User: The target is a radical SAM protein from TACK group archaea, possibly just one domain of it, and the binder is a 79-residue minibinder.

Target sequence: MSALVFGPVRSRRLGVSLGVNNVPYKTCTYNCVYCQLGITTNLIVARRYFYNCREVVSEVTEFLERFGGYVDYVTLVPDGEPTLNACIGRVIDGVKRGAGVRVAVLTNASLLWLDDVRSDLMEADYISIKLDAVDERVWRAVNRPHQALRLGDVLSGILEFSKRFRGCLFLRQC

Starting binder: MEELEKVFREIMEEYFDPDLYKDLMGEGDKNAEMARELIQLFLISQLEDYLREKGIKLPDYSEEEKREAAKKVVEELSQ

Where does the binder sit?

Model: It lies across a largely hydrophobic site made of the target's helix around L155 to K163, the strand from L169 to L171, and loop residues L131 to V134 and Q173. All structures and outcomes here come from comparing computed models, and none is measured.

User: I only have budget for edits that improve binding. Does L24→Y qualify?

Model: It doesn't; predicted binding is flat. In the binder's loop, L24 rests against the target's V134. Tyrosine keeps that contact and also reaches L131, without apparent benefit. The starting design remains the current lead.

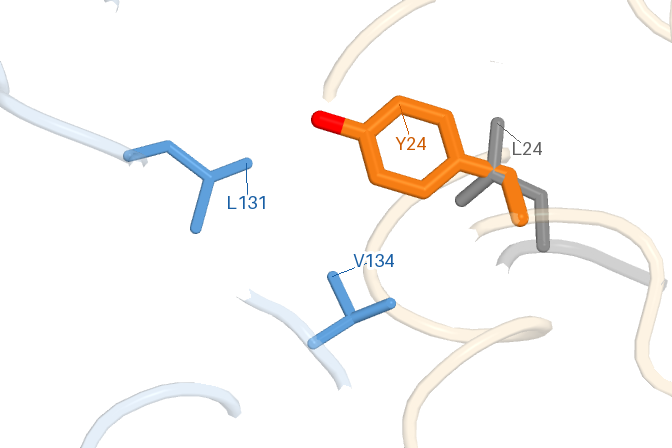
L24→Y beside the target's L131 and V134, with the old side chain gray, the new one orange and target residues blue. The close-ups each come from a single predicted structure, whose polar contacts are dashed; the description keeps to bonds found in a majority of the models.

User: Does E37→W strengthen or weaken the complex?

Model: It weakens the modelled complex greatly. E37, in the binder's second helix, touches the target's L159 and forms a salt bridge with K163. With tryptophan, the binder has no reliable placement. Lost charge pairing or added bulk could be responsible.

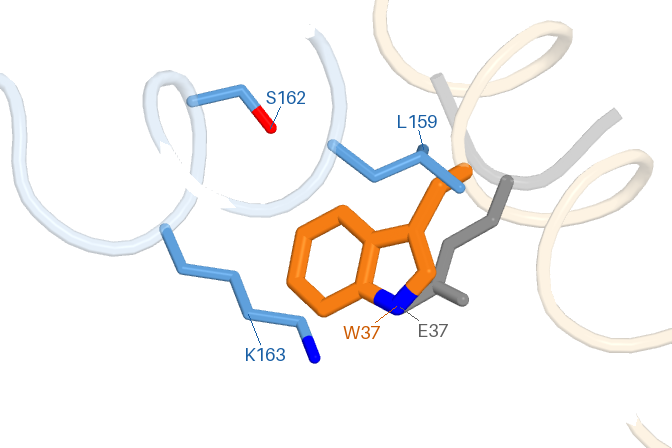
E37→W near the target's L159, S162 and K163.

User: Does Y15→I cost us anything?

Model: No, predicted binding holds. Y15, in the binder's first helix, lies against the target's R13 and F170. Isoleucine keeps only F170, and binder L24 loses V134. The aromatic ring seems dispensable, but the current lead stays.

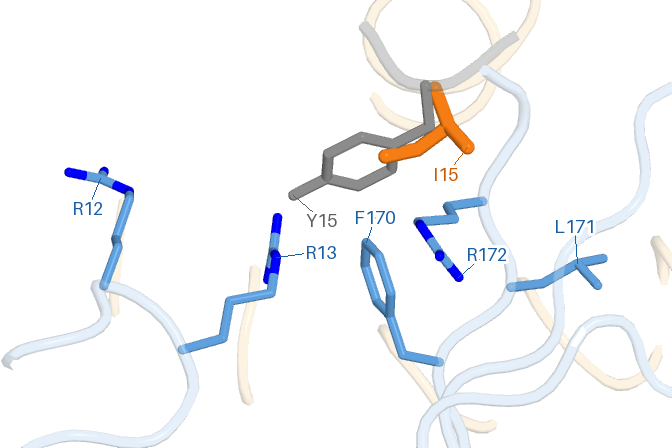
Y15→I with the target's R12, R13, F170 and L171.

User: Should E53→D be avoided?

Model: Not necessarily; it's predicted to be neutral. E53, in the second helix, pairs with the target's R12, while the shorter aspartate makes no lasting contact. That salt bridge apparently contributes little. The edit isn't kept.

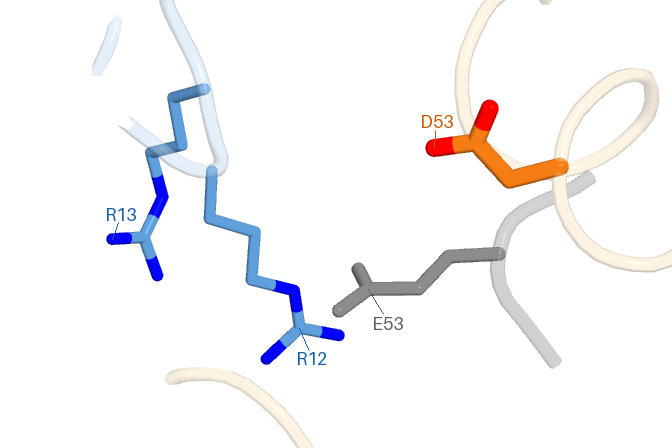
E53→D near the target's R12 and R13.

User: Does L20→H earn a place in my budget?

Model: It doesn't; computed binding is about the same. Leucine and histidine at this binder loop position both touch the target's Q173, so some polarity seems tolerated. Leucine stays.

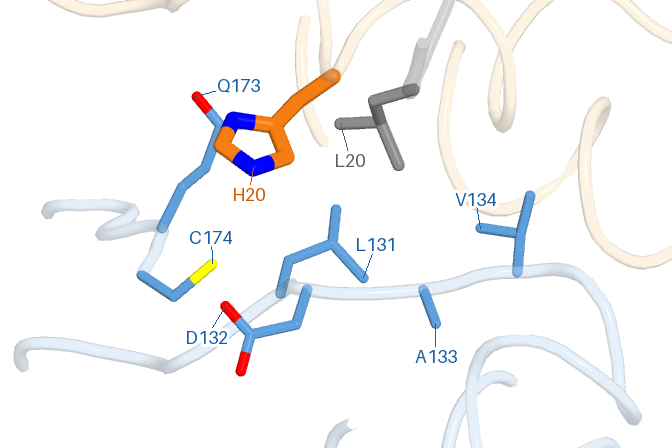
L20→H among the target's L131 to V134, Q173 and C174.

User: Is the complex stronger or weaker with Y15→N?

Model: Stronger, by prediction, and this candidate becomes the current lead. Asparagine keeps tyrosine's contact with the target's F170 and loses the one with R13. Isoleucine does the same without a gain, so these contacts don't explain it. A small polar side chain may simply suit this spot near the target's arginines.

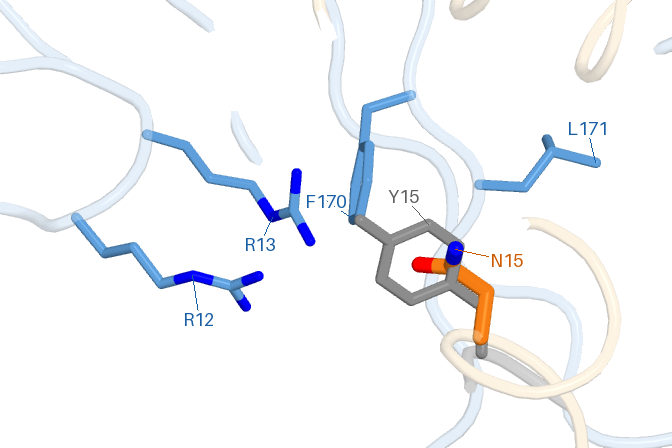
Y15→N beside the target's R12, R13, F170 and L171.

User: Is there a cost to making M34→F and Q46→N together?

Model: Yes, a large predicted loss. Both sit in the second helix. M34 spreads over the target's G152, L155, S156 and L159, while Q46 hydrogen-bonds to the L169 backbone and touches F170. The edited binder finds no dependable pose. A rigid ring may fit worse than flexible methionine, or asparagine may fall short of the strand, but the pair can't be separated.

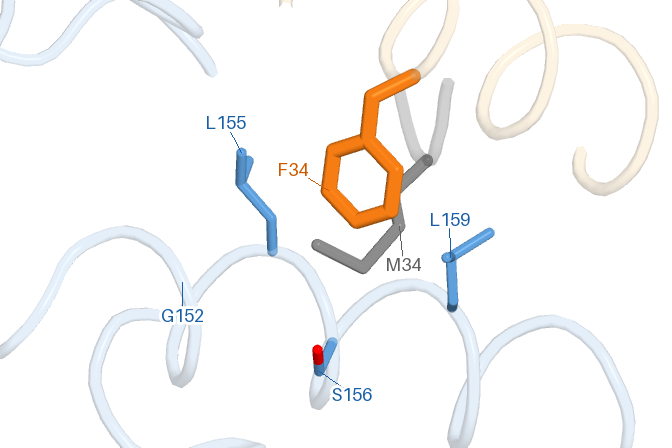
M34→F against the target's G152, L155, S156 and L159.

User: Should I avoid D23→K with E53→Q?

Model: Not necessarily; the pair is neutral in the model. Binder loop residue D23 touches the target's V134 and sits near the like-charged D135. Lysine holds no contact there, and Q53 gives up the R12 salt bridge. Elsewhere, binder L20 gains A133 and L38 gains L159, while I39 loses L131 and L41 loses S162 and K163. Neither edit is kept.

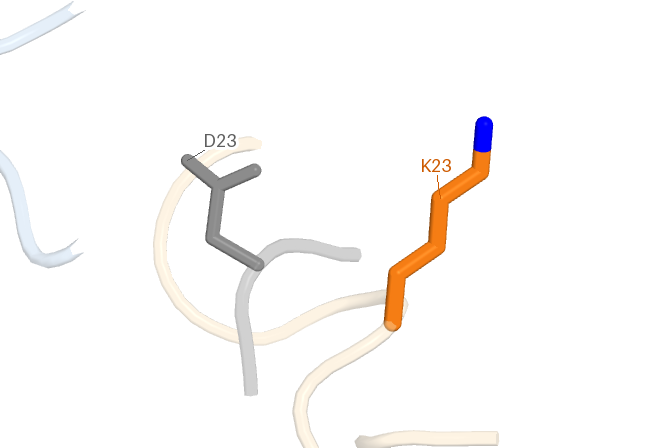
D23→K, with the old binder laid onto the new pose and no target residue close enough to draw.

User: Does D23→N alone qualify for the budget?

Model: No, predicted binding is flat. Asparagine drops the charge and the contacts with the target's V134 and D135. Binder L20 again gains A133, L38 trades L171 for L159, and I39 loses L131. Relieving the apparent repulsion seems to bring no net benefit, so D23 stays.

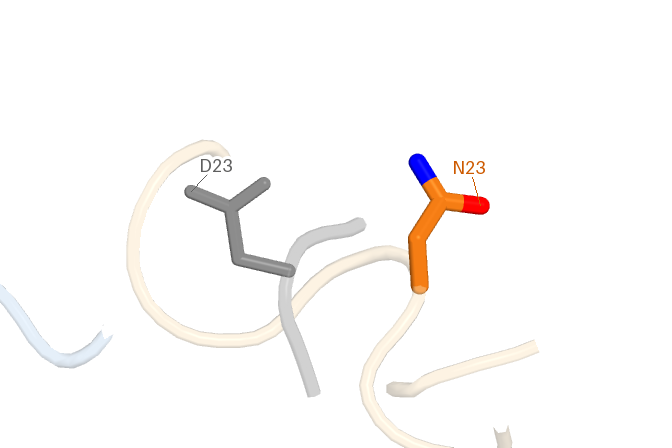
D23→N, with the old binder laid onto the new pose and no target residue within drawing range.

User: Do D17→H and I39→V strengthen or weaken the complex?

Model: Neither, as modelled. Loop position 17 keeps its hydrogen bond to the target's Q173, plausibly because it uses the backbone. In the second helix, I39 touches the target's L131, whereas valine only grazes L171. Binder L24 also loses V134. The current lead is unchanged.

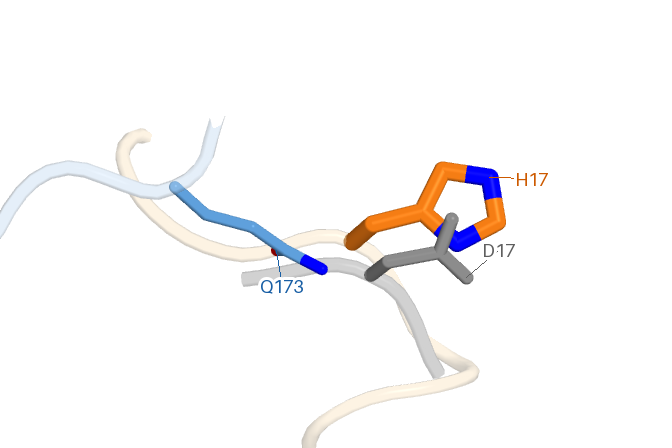
D17→H next to the target's Q173.

User: Do M34→L and E37→R cost us anything?

Model: Yes, predicted binding falls sharply, and the binder's placement becomes uncertain. Branched leucine may not follow the target helix from G152 to L159 as methionine does. Arginine puts a positive charge where glutamate paired with the target's K163. Either edit could account for the loss.

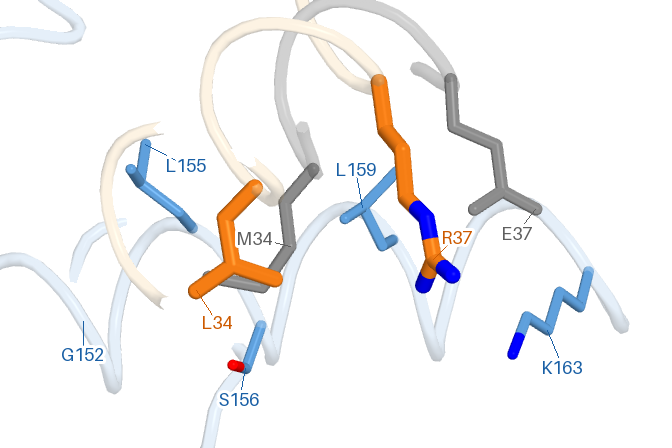
M34→L and E37→R along the target's G152, L155, S156, L159 and K163.

User: Should N15→W with L38→Y be avoided?

Model: Yes, computed binding drops a long way. N15 touches the target's F170, and L38, in the second helix, nestles against I158 and L171. With both enlarged, no trustworthy pose emerges. Tyrosine may crowd that hydrophobic patch, though tryptophan could equally be at fault.

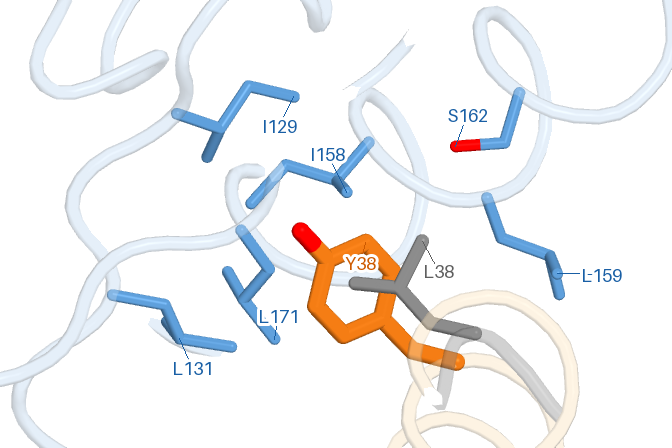
L38→Y among the target's L131, I158, L159, S162 and L171.

User: Are D17→E and I39→F worth the budget?

Model: They are; predicted binding goes up, making this candidate the current lead. Position 39 moves from the target's L131 to L171, while E17 loses the backbone hydrogen bond to Q173. Binder F16 gains Q173 and L24 gains L131 and A133, though M34 loses G152 and A35 loses V134. A larger hydrophobic face against L171 is a plausible reason, but neither edit is tested alone.

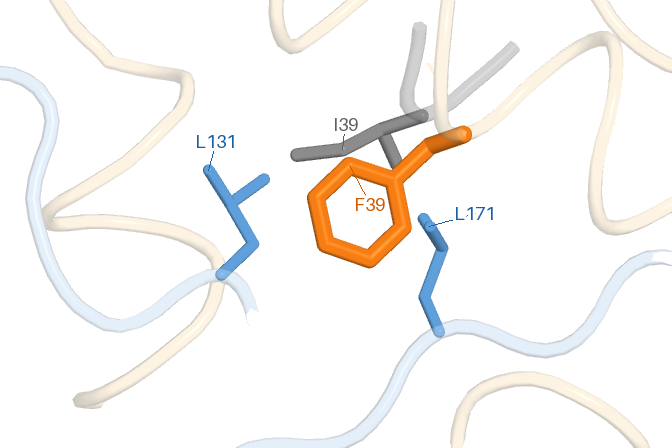
I39→F beside the target's L131 and L171.

User: Does L38→V make the complex stronger or weaker?

Model: Stronger in the prediction, so it joins the current lead. Valine keeps leucine's contacts with the target's I158 and L171 and adds L159, perhaps because a smaller side chain lets the helix settle closer. Binder E17 recovers the Q173 hydrogen bond, and L20 gains D132 and A133. Meanwhile, the first helix loses its links to the target's R12, R13 and F170.

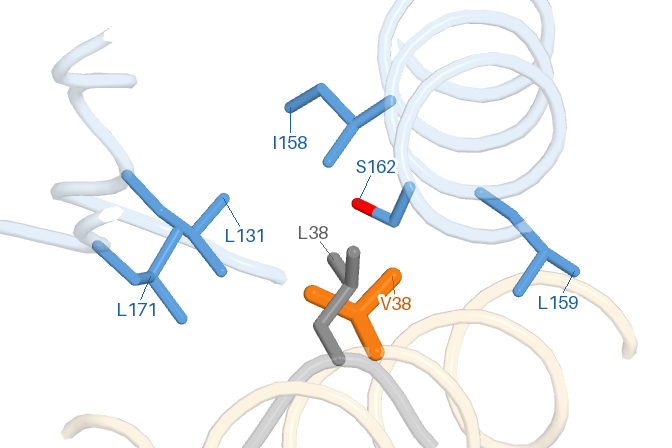
L38→V among the target's L131, I158, L159, S162 and L171.

User: Is there a cost to L20→Y?

Model: Yes, predicted binding declines. Tyrosine keeps the target's Q173 and hydrogen-bonds to the L131 backbone, but gives up D132 and A133. Binder N15 and L24 gain contacts, while M34 loses G152, A35 loses V134 and F39 loses L131. Since histidine is tolerated in an earlier design, the larger ring may be shifting the binder. L20 stays.

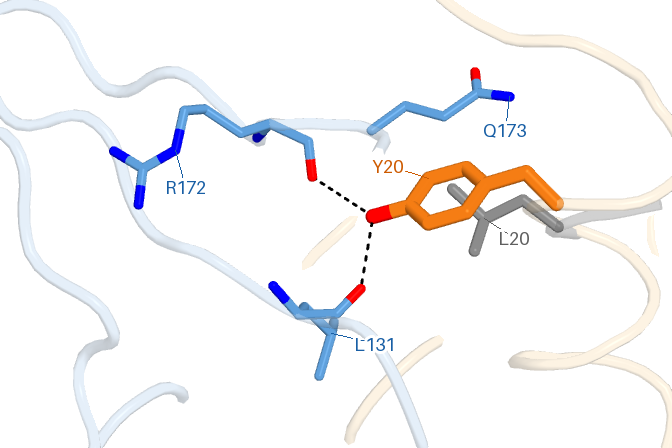
L20→Y near the target's L131, R172 and Q173, with the old binder laid onto the new pose.

User: Which design is best overall?

Model: The one carrying Y15→N, D17→E, L38→V and I39→F. It is predicted to bind far better than the start, with a confidently modelled interface.

Final binder: MEELEKVFREIMEENFEPDLYKDLMGEGDKNAEMAREVFQLFLISQLEDYLREKGIKLPDYSEEEKREAAKKVVEELSQ

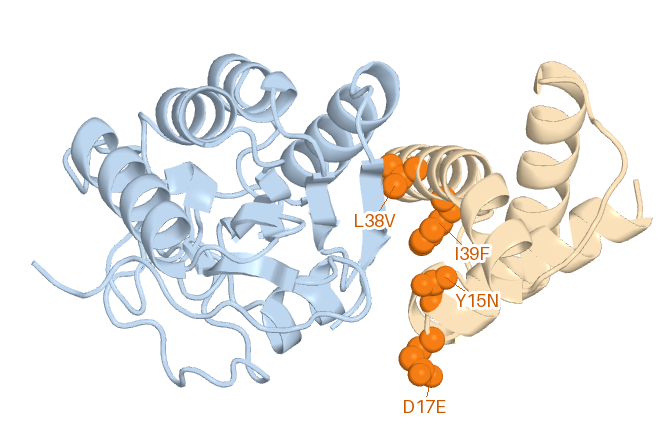
The final complex, with the target pale blue, the binder pale orange and the changed side chains as orange spheres.

User: What does this target want from a binder?

Model: The predictions favor a hydrophobic second helix: flexible M34 along the target's helix, compact V38 against I158, L159 and L171, and aromatic F39 and F42 around L171. Binder E37 and L41 border that patch, and Q46 supplies a polar link to the L169 backbone. In the binder's loop, F16, L20 and L24 cover the target's L171, Q173 and D132 to V134, while asparagine is favored at position 15.

The models argue against tryptophan at 37 and tyrosine at 20. Changes at 34, shortening Q46, a positive charge at 37 and large aromatics at 15 or 38 also deserve caution, though those losses come only from paired edits. The charges at binder positions 23 and 53 appear to matter little.